# Reading a mostly helical face: lessons from a computed minibinder

The surface at stake is mostly helical, with oily and aromatic side chains through its middle and charged ones around them, bordered by strands and loops. It belongs to the target, an unannotated protein from a freshwater metagenome, and the binder that covers it is an 89-residue minibinder built from helices. Every structure and verdict here is a model's computed opinion of the interface; nothing was measured at a bench.

Target sequence: MDEKTGAVIIGDAVLGDSVLHADGAPAFPPTYRFVEAYRASIRLLKGMNPTEVLTSHYPRYKGQDGIDFLDTSLAYTDLAERVALETITQAGGPITLAEIIEKCHDRLGPWENPAYTFLSYPLLGHLEVLEGYKKIKRGKNAQAIPTWSLA

Starting binder sequence: NKIPILFALLTMILFHFAGSDDDTAKELRELLREVLKEKKITKKDMEKILELLEELLKDDDDETDAQIIEVFLFNLKKAKPEIKYPEDQ

Co-folded model of the target and the binder:
Amino acid sequence: MDEKTGAVIIGDAVLGDSVLHADGAPAFPPTYRFVEAYRASIRLLKGMNPTEVLTSHYPRYKGQDGIDFLDTSLAYTDLAERVALETITQAGGPITLAEIIEKCHDRLGPWENPAYTFLSYPLLGHLEVLEGYKKIKRGKNAQAIPTWSLA
Amino acid sequence: NKIPILFALLTMILFHFAGSDDDTAKELRELLREVLKEKKITKKDMEKILELLEELLKDDDDETDAQIIEVFLFNLKKAKPEIKYPEDQ
């Protein structure tokens, strides 16, 4: 039975692997903040089996292209979380969010300084997830700025 | 040479505080809008921006706000090392 939900309007709820300029060029990182809620929303939308996905910043997606956009968005969260953990591991000691961004932004997208500073939002989310699973731990440096290291 | 980087960093802070009801954040947001509209920033504007950010760091217990401000300050210090920052007297 070919049951389809039809068009879904998502606005800015799903952000792919980059927020785009009007001409389709990468503008800045996807700015999701609360990772598990973001993942759950994408999975819910995908489970609706939409025939179209209507967005604020991306092309109107039809058929499989809409599903692929949702899949790209989920896959990006896995990439960002893996890269965050790898960056902290390779640092060998406590590092700040700003230092994490500086060390890893080129593995997360094509943005230049300072557009990649918007990685603050997804990386904070992934740091919270990694801390919740006890993969990393929070500290503070001499300037009282929060740091992250392996647990 | 680093004016475009500065204005993009100011845009990040404006983006973050765009919906905040905090009185200090509202004052910061109004100043940032004026600076970005004029595409000019004076020494007095910068000093006021830093003062408002410092007040937010002290009075706002939201860790996301603090982390966003620290990322901004890290990048501002790289672009403008000559500025005297509140933390370092």

Look first at how the starting binder sits. Its helix 1 lays I5, A8 and L9 against the target's P114, M12 against T117 and F118, and F15 and H16 near Y121. Its helix 4 does the rest: V71 nestles among the target's L97, A98 and I101, F74 rests on A98, and three charged or polar residues, E63, T64 and K78, pair with the target's R138, R33 and E102. This design is the first reference. Each trial changes the current reference, and a variant replaces it only if it is predicted to be better.

## 1. M12E + N75L

Position 12 is on the binder's helix 1 and position 75 on its helix 4. Can the M12E + N75L variant out-bind the reference, as the model sees it? No, it is predicted to fall far short, and the reference stays. In the reference, M12 lies against the target's T117 and F118, and N75 also meets T117. The variant gives no docked arrangement reliable enough to read, so its new contacts are unknown. A likely reason is that glutamate brings a negative charge to a spot where an oily side chain met an aromatic one, but N75L changed too, and the trial cannot separate them.

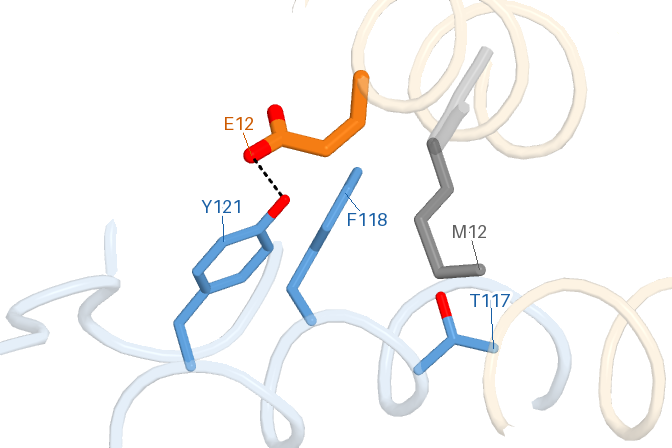
M12E, with the old side chain in gray, the new one in orange and the target's T117, F118 and Y121 in blue. Only one of the repeated predictions is pictured each time, with dashes for its possible hydrogen bonds; only those that persist from model to model count as bonds in the text.

## 2. A8G + L9V

These neighbors on the binder's helix 1 both touch the target's P114. With respect to the target, would you kindly let me know whether the A8G + L9V variant is predicted to be an improvement on the reference? No, the two are predicted to be roughly equal, and the reference is kept. G8 loses P114 and only brushes F118, while V9 holds P114 and adds F118. Elsewhere the binder's M12 lets go of T117 and F15 leaves F118 and Y121, but I5 gains A115, L57 gains I145, and E63 forms a salt bridge with K140. Perhaps these gains and losses cancel, since valine is still oily and the helix keeps its hold on the proline.

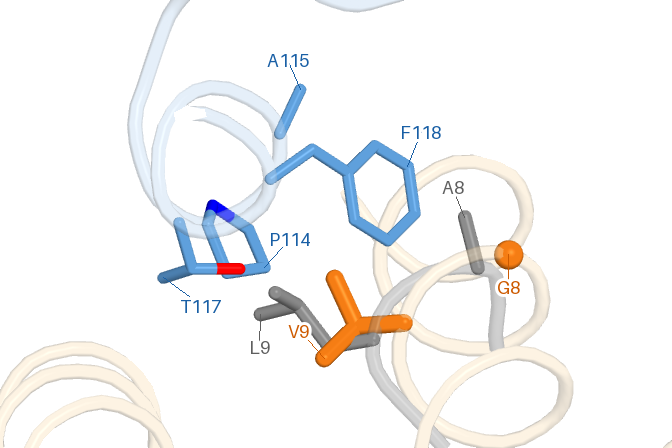
L9V and A8G, with the old binder laid onto the new pose, beside the target's P114, A115, T117 and F118.

## 3. V71L + K78R

Both positions are on the binder's helix 4. Assume V71L + K78R were introduced. Is binding to the target predicted to drop? Yes, and by a wide margin, so the reference remains. There, V71 fits against the target's L97, A98 and I101, and K78 forms a salt bridge with E102. Again the variant has no trustworthy pose to compare. Arginine keeps lysine's positive charge, so lost charge is not an obvious culprit; leucine's extra bulk may suit the oily patch less well than valine. That remains a guess, because the mutations came together.

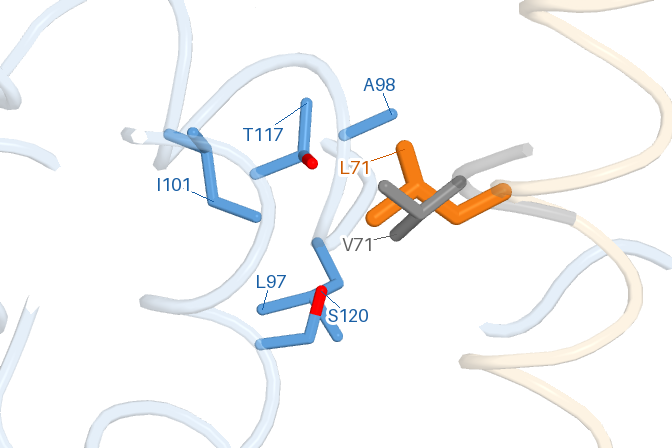
V71L, with the variant laid onto the earlier design's pose, beside the target's L97, A98, I101, T117 and S120.

## 4. F74R + K78M

Helix 4 of the binder again. Claim: the F74R + K78M variant and the reference are predicted to bind the target about equally. True or false? False; the variant is predicted to bind far worse, and the reference holds. F74 rests on the target's A98, and K78 pairs its positive charge with E102. No dependable pose exists for the variant, so what R74 and M78 touch cannot be said. The chemistry offers a plausible account: one mutation puts a charge where an aromatic ring met a small oily residue, and the other removes the charge that answered E102. The trial does not show which matters more.

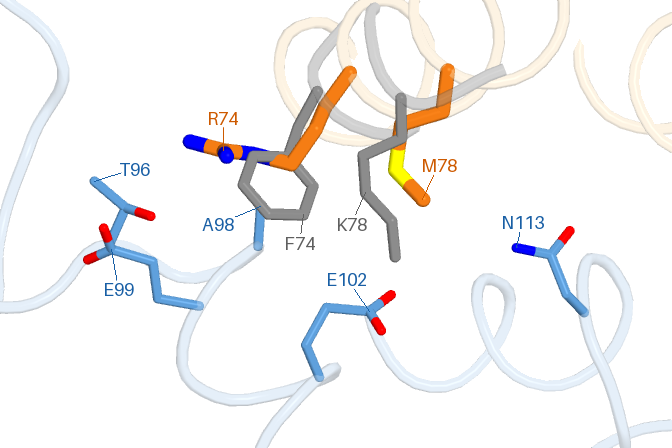
F74R and K78M beside the target's T96, A98, E99, E102 and N113.

## 5. I5P + H16Q + E87D

Positions 5 and 16 are on the binder's helix 1; position 87 is in a loop near its end. Can the I5P + H16Q + E87D variant out-bind the reference? No, the prediction is a tie, and the reference stays. P5 has only a light touch on the target's N113 and P114, where I5 had settled on P114. Q16 keeps the hydrogen bond to Y121 but gives up the histidine's packing there, and F15 loses Y121 as well. Residue 87 has no steady contact in either form. In return, Q67 gains a hydrogen bond to W148, I68 reaches L124 and V71 reaches S120. Glutamine is polar like histidine, which may be why the Y121 bond survives.

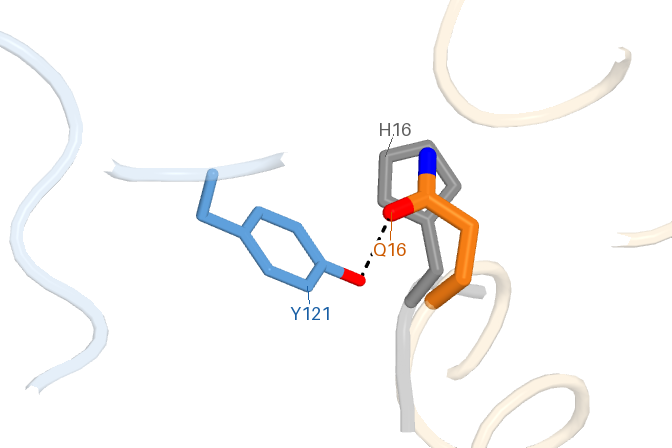
H16Q beside the target's Y121.

## 6. M12I + Q67N + E70D

One mutation is on the binder's helix 1 and two are on helix 4. With respect to the target, would you kindly let me know whether the M12I + Q67N + E70D variant is predicted to be an improvement on the reference? Yes, an improvement, and it becomes the new reference. I12 keeps F118 and trades T117 for P114. N67 keeps L124 and P146 and adds L97. D70 stays against I145, as E70 did. Nearby, E63 gains a salt bridge with K140 and contact with P146, and F74 reaches E102, while H16 and I68 both lose packing on Y121. Each mutation preserves the character of its side chain, oily, amide or acidic, which may be why the interface adjusts without breaking. Credit belongs to the trio.

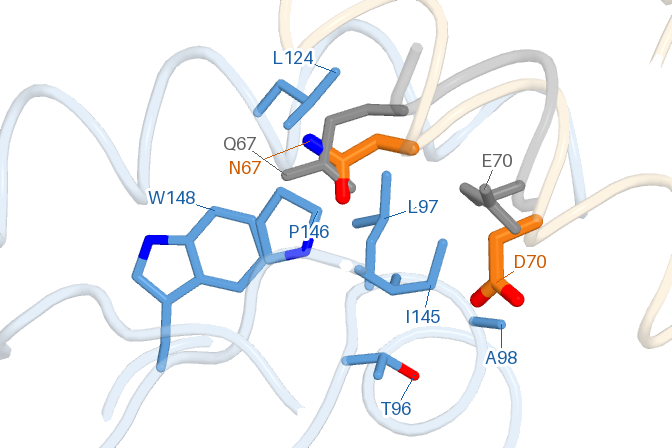
Q67N and E70D beside the target's T96, L97, A98, L124, I145, P146 and W148.

## 7. I5Q

Now a single mutation, near the start of the binder's helix 1. Assume I5Q were introduced. Is binding to the target predicted to drop? No, it is predicted to stay level, so the reference does not change. Q5 still lies against the target's P114, just as I5 did, and no other contact shifts. An oily side chain has become a polar one at no visible cost, which suggests that this spot asks little of the residue that fills it.

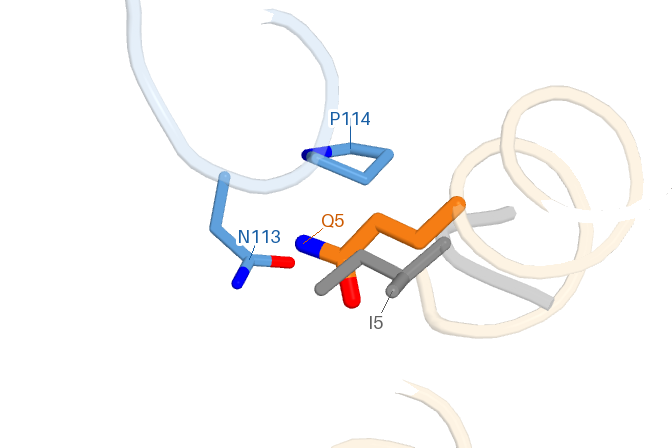
I5Q beside the target's N113 and P114.

## 8. I5Q + F72Y

The same mutation returns with a partner on the binder's helix 4. Claim: the I5Q + F72Y variant and the reference are predicted to bind the target about equally. True or false? False; the variant is predicted to bind better, and it becomes the reference. Q5 now just grazes N113 and P114. F72 had no steady contact with the target, and Y72 makes only a faint one with Y121. Around them, L57 regains I145, N67 finds W148 and I68 returns to Y121, while F15 loses F118 and Y121 and N67 loses L97. Since I5Q alone left the prediction level, the gain depends on F72Y, either by itself or in company with Q5. The contacts do not fully explain it.

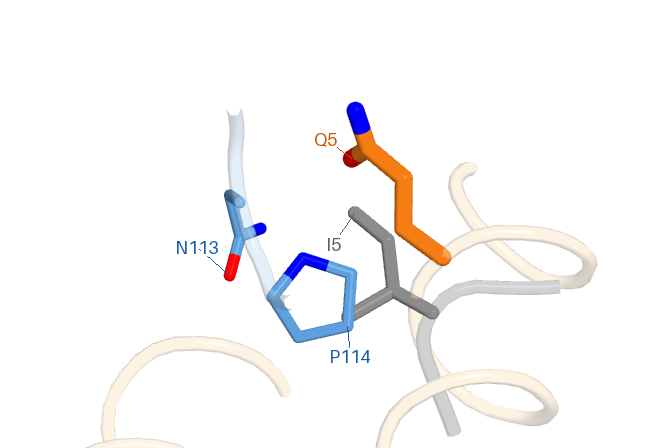
I5Q beside the target's N113 and P114.

## 9. L57Y + T64V + K78G

Position 57 is on the binder's helix 3; the other two are on helix 4. Can the L57Y + T64V + K78G variant out-bind the reference? No, it is predicted to fall far short, and the reference stays. Y57 swaps L57's packing on I145 for a hydrogen bond to the backbone of A144. V64 still lies against R33 and L124 but loses T64's hydrogen bond to R33. G78 has no steady contact, so the salt bridge with E102 is gone. New touches by F15 on F118, H16 on Y121 and I68 on S120 do not rescue the prediction. Losing two polar or charged partnerships at once may be the problem, though the trial cannot divide the blame.

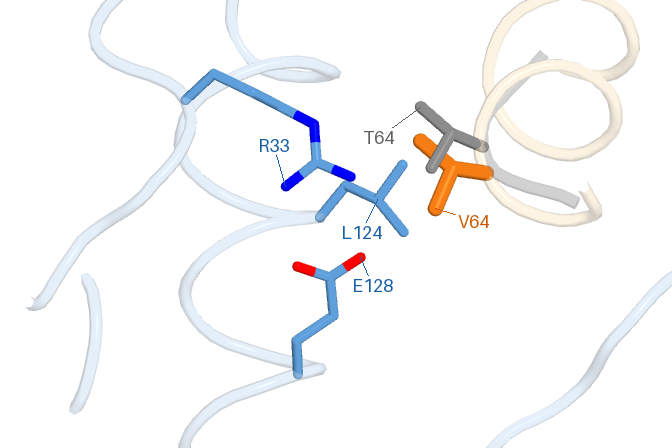
T64V beside the target's R33, L124 and E128.

## 10. F15L + L57T + E63K

These three mutations fall on the binder's helices 1, 3 and 4. With respect to the target, would you kindly let me know whether the F15L + L57T + E63K variant is predicted to be an improvement on the reference? No, a step backward, and the reference is kept. Position 15 has no steady contact before or after. T57 loses L57's hold on I145, and K63 loses both the salt bridge with R138 and the packing on P146. I68 gains S120, a small return. The likeliest reason is charge: lysine is positive, and so are the target's R138 and K140 nearby. The lost contact at position 57 may contribute too.

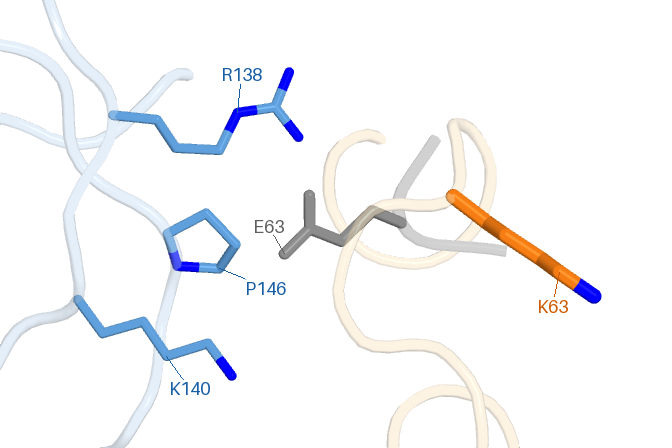
E63K beside the target's R138, K140 and P146.

## 11. D61T + T64E + F74T

Position 61 is in a loop of the binder, and positions 64 and 74 are on its helix 4. Assume D61T + T64E + F74T were introduced. Is binding to the target predicted to drop? Yes, it is predicted to drop, and the reference remains. Residue 61 has no steady contact in either form. E64 replaces T64's hydrogen bond to R33 with a salt bridge, but no longer rests on L124. T74 keeps A98 and loses E102, while N67 picks up L97. Threonine is smaller and less oily than phenylalanine, so position 74 is a reasonable suspect, though not a proven one.

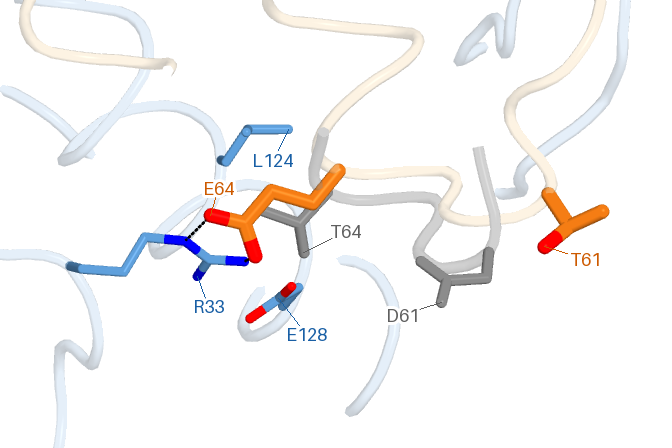
T64E and D61T beside the target's R33, L124 and E128.

## 12. L9R + N67F

One mutation is on the binder's helix 1, the other on its helix 4. Claim: the L9R + N67F variant and the reference are predicted to bind the target about equally. True or false? False; the variant is predicted to bind far worse, and the reference holds. Yet the new residues look busy: R9 stays on P114 and adds a hydrogen bond to N113, and F67 keeps L124, P146 and W148 and adds R138. The losses lie nearby, where L57 leaves I145, E63 leaves P146 and T64 gives up its bond to R33. H16 gains Y121, and I68 and V71 gain S120. Phenylalanine is much larger than asparagine and may disturb its neighbors, but the contacts alone do not account for so large a fall.

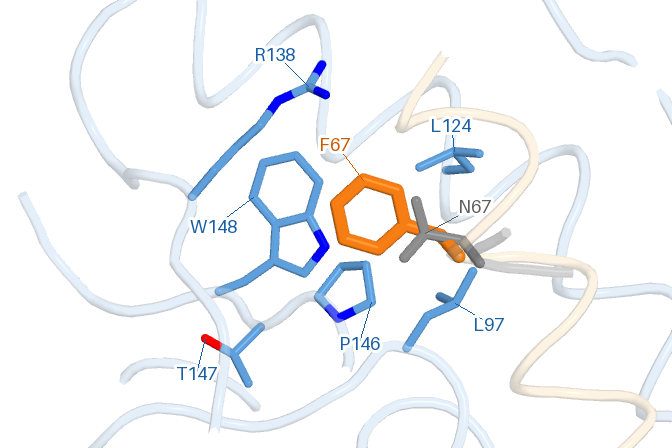
N67F beside the target's L97, L124, R138, P146, T147 and W148.

## 13. T64E

A single mutation on the binder's helix 4, seen earlier in company. Can the T64E variant out-bind the reference? Yes, it is predicted to, and it becomes the new reference. E64 keeps T64's contact with R33 and L124 and turns the hydrogen bond to R33 into a salt bridge. The one loss is H16's hydrogen bond to Y121. Opposite charges attract, which probably explains the gain. Because the mutation stands alone here, the credit is its own, and the earlier drop with D61T and F74T more likely came from those partners or from the combination.

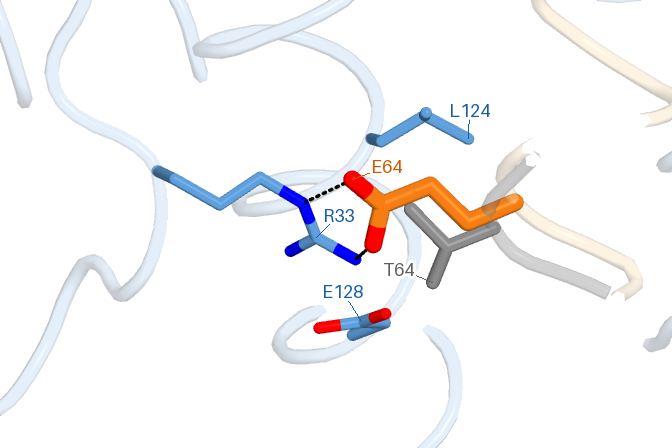
T64E beside the target's R33, L124 and E128.

## 14. K43R + L57I + N67S

Positions 43 and 57 are on the binder's helix 3, and 67 is on helix 4. With respect to the target, would you kindly let me know whether the K43R + L57I + N67S variant is predicted to be an improvement on the reference? No, roughly equal, and the reference stays. Residue 43 has no steady contact either way. I57 has a weak touch on Q143 and I145, and S67 exchanges L124 and P146 for L97. E63 gains K140, by packing and by a salt bridge, though E64 now sits close to E128, a like charge. The added attraction at E63 may offset the thinner contacts elsewhere.

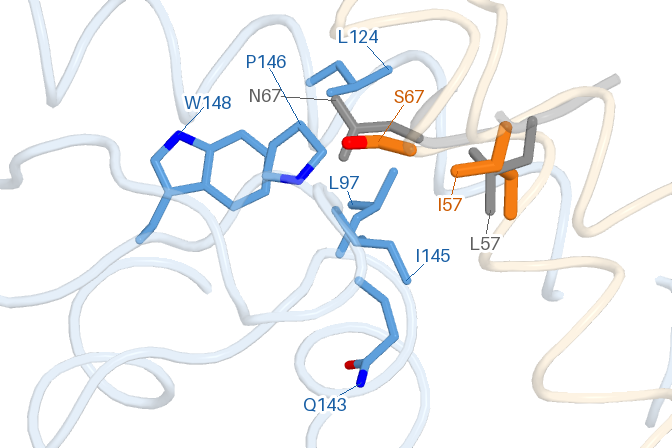
N67S and L57I beside the target's L97, L124, Q143, I145, P146 and W148.

## 15. Q5S + L32A + L57I

These mutations are spread over the binder's helices 1, 2 and 3. Assume Q5S + L32A + L57I were introduced. Is binding to the target predicted to drop? Yes, it is predicted to drop, so the reference is unchanged. S5 grazes N113 and P114 just as Q5 did. L32 never had a steady contact with the target, and neither has A32. I57 holds I145 more loosely than L57. Meanwhile N75 gains a hydrogen bond to N113, and K78 packs against E102. The weaker grip at position 57 may play a part, but the contacts do not really explain the result.

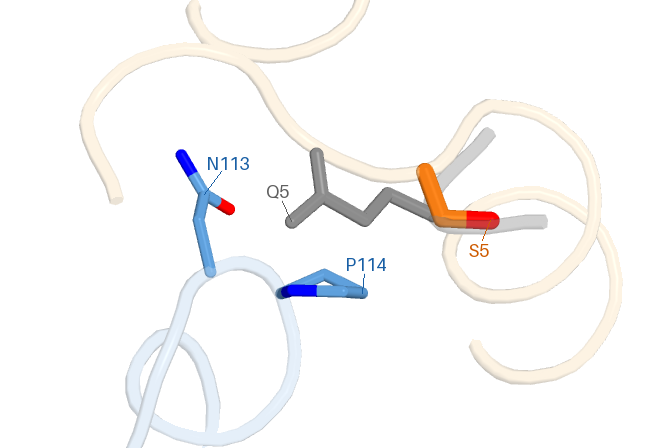
Q5S beside the target's N113 and P114.

## 16. N67A + F74M + N75S

All three mutations are on the binder's helix 4. Claim: the N67A + F74M + N75S variant and the reference are predicted to bind the target about equally. True or false? False; the variant is predicted to bind worse, and the reference stands. A67 keeps P146 and swaps L124 for L97. M74 touches A98 and E102, as F74 did. S75 hydrogen-bonds to N113 through both its backbone and its side chain, where N75 had only light contact with N113, Y116 and T117. Q5 firms up on P114 and E63 gains K140, but A8 and I12 lose P114 and I68 loses Y121. Those lost oily contacts may outweigh the new polar ones.

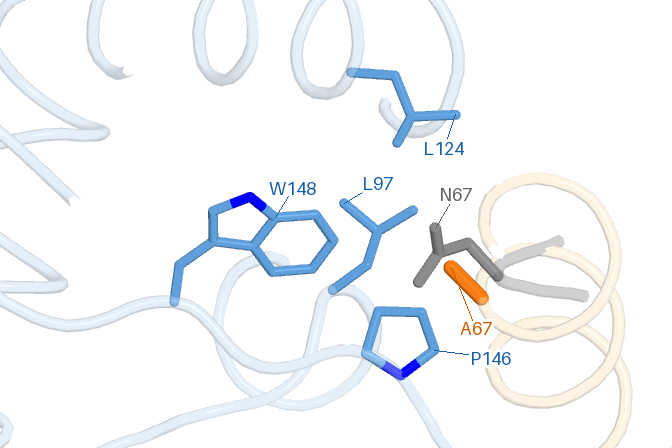
N67A beside the target's L97, L124, P146 and W148.

## The design that stands

The best design overall is the reference set in trial 13. It differs from the start by I5Q, M12I, T64E, Q67N, E70D and F72Y, and is predicted to bind far better than the starting binder.

Best binder sequence: NKIPQLFALLTIILFHFAGSDDDTAKELRELLREVLKEKKITKKDMEKILELLEELLKDDDDEEDANIIDVYLFNLKKAKPEIKYPEDQ

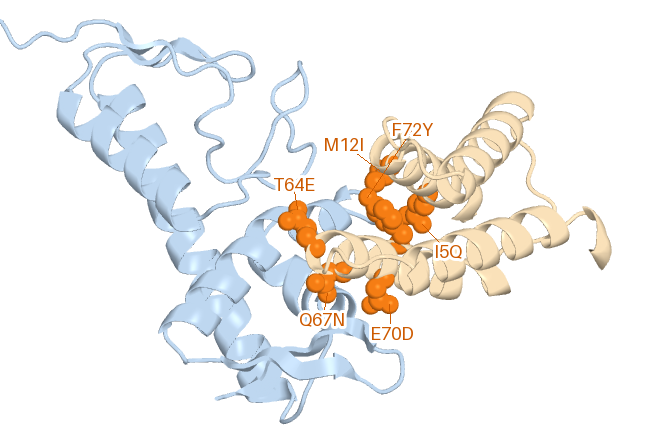
The whole final complex, with the target in pale blue, the binder in pale orange and the side chains that differ from the start as orange spheres.

## What this target wants from a binder

The predictions favor an oily stripe on the binder's helix 1: A8 and L9 against P114, and I12 against P114 and F118. Position 12 accepts methionine or isoleucine, while glutamate appears only in a failing pair. Position 5, at the edge, is forgiving: isoleucine and glutamine alone come out level.

On helix 4, the predictions favor charges that answer the target's own. E64 facing R33 is the clearest lesson, because it was tested alone. An acid at 63 suits R138 and K140, and a lysine at 78 suits E102; every replacement tried at either position lost, though always alongside other mutations. An acid at 70, whether glutamate or aspartate, can rest on I145.

Between those charges, V71 fills the patch formed by L97, A98, I101 and T117, and F74 covers A98 and E102. No substitute at either position did well, again only in combinations. Position 67 seems to prefer a modest polar side chain; phenylalanine and alanine both appear in losing sets. Leucine at 57 is a sound choice for I145, with isoleucine less certain.

What to avoid, then, is charge set into the oily stripe, a positive residue facing R138, and the loss of the positive charge facing E102. Where mutations traveled together, treat the lesson as a lead to test one mutation at a time.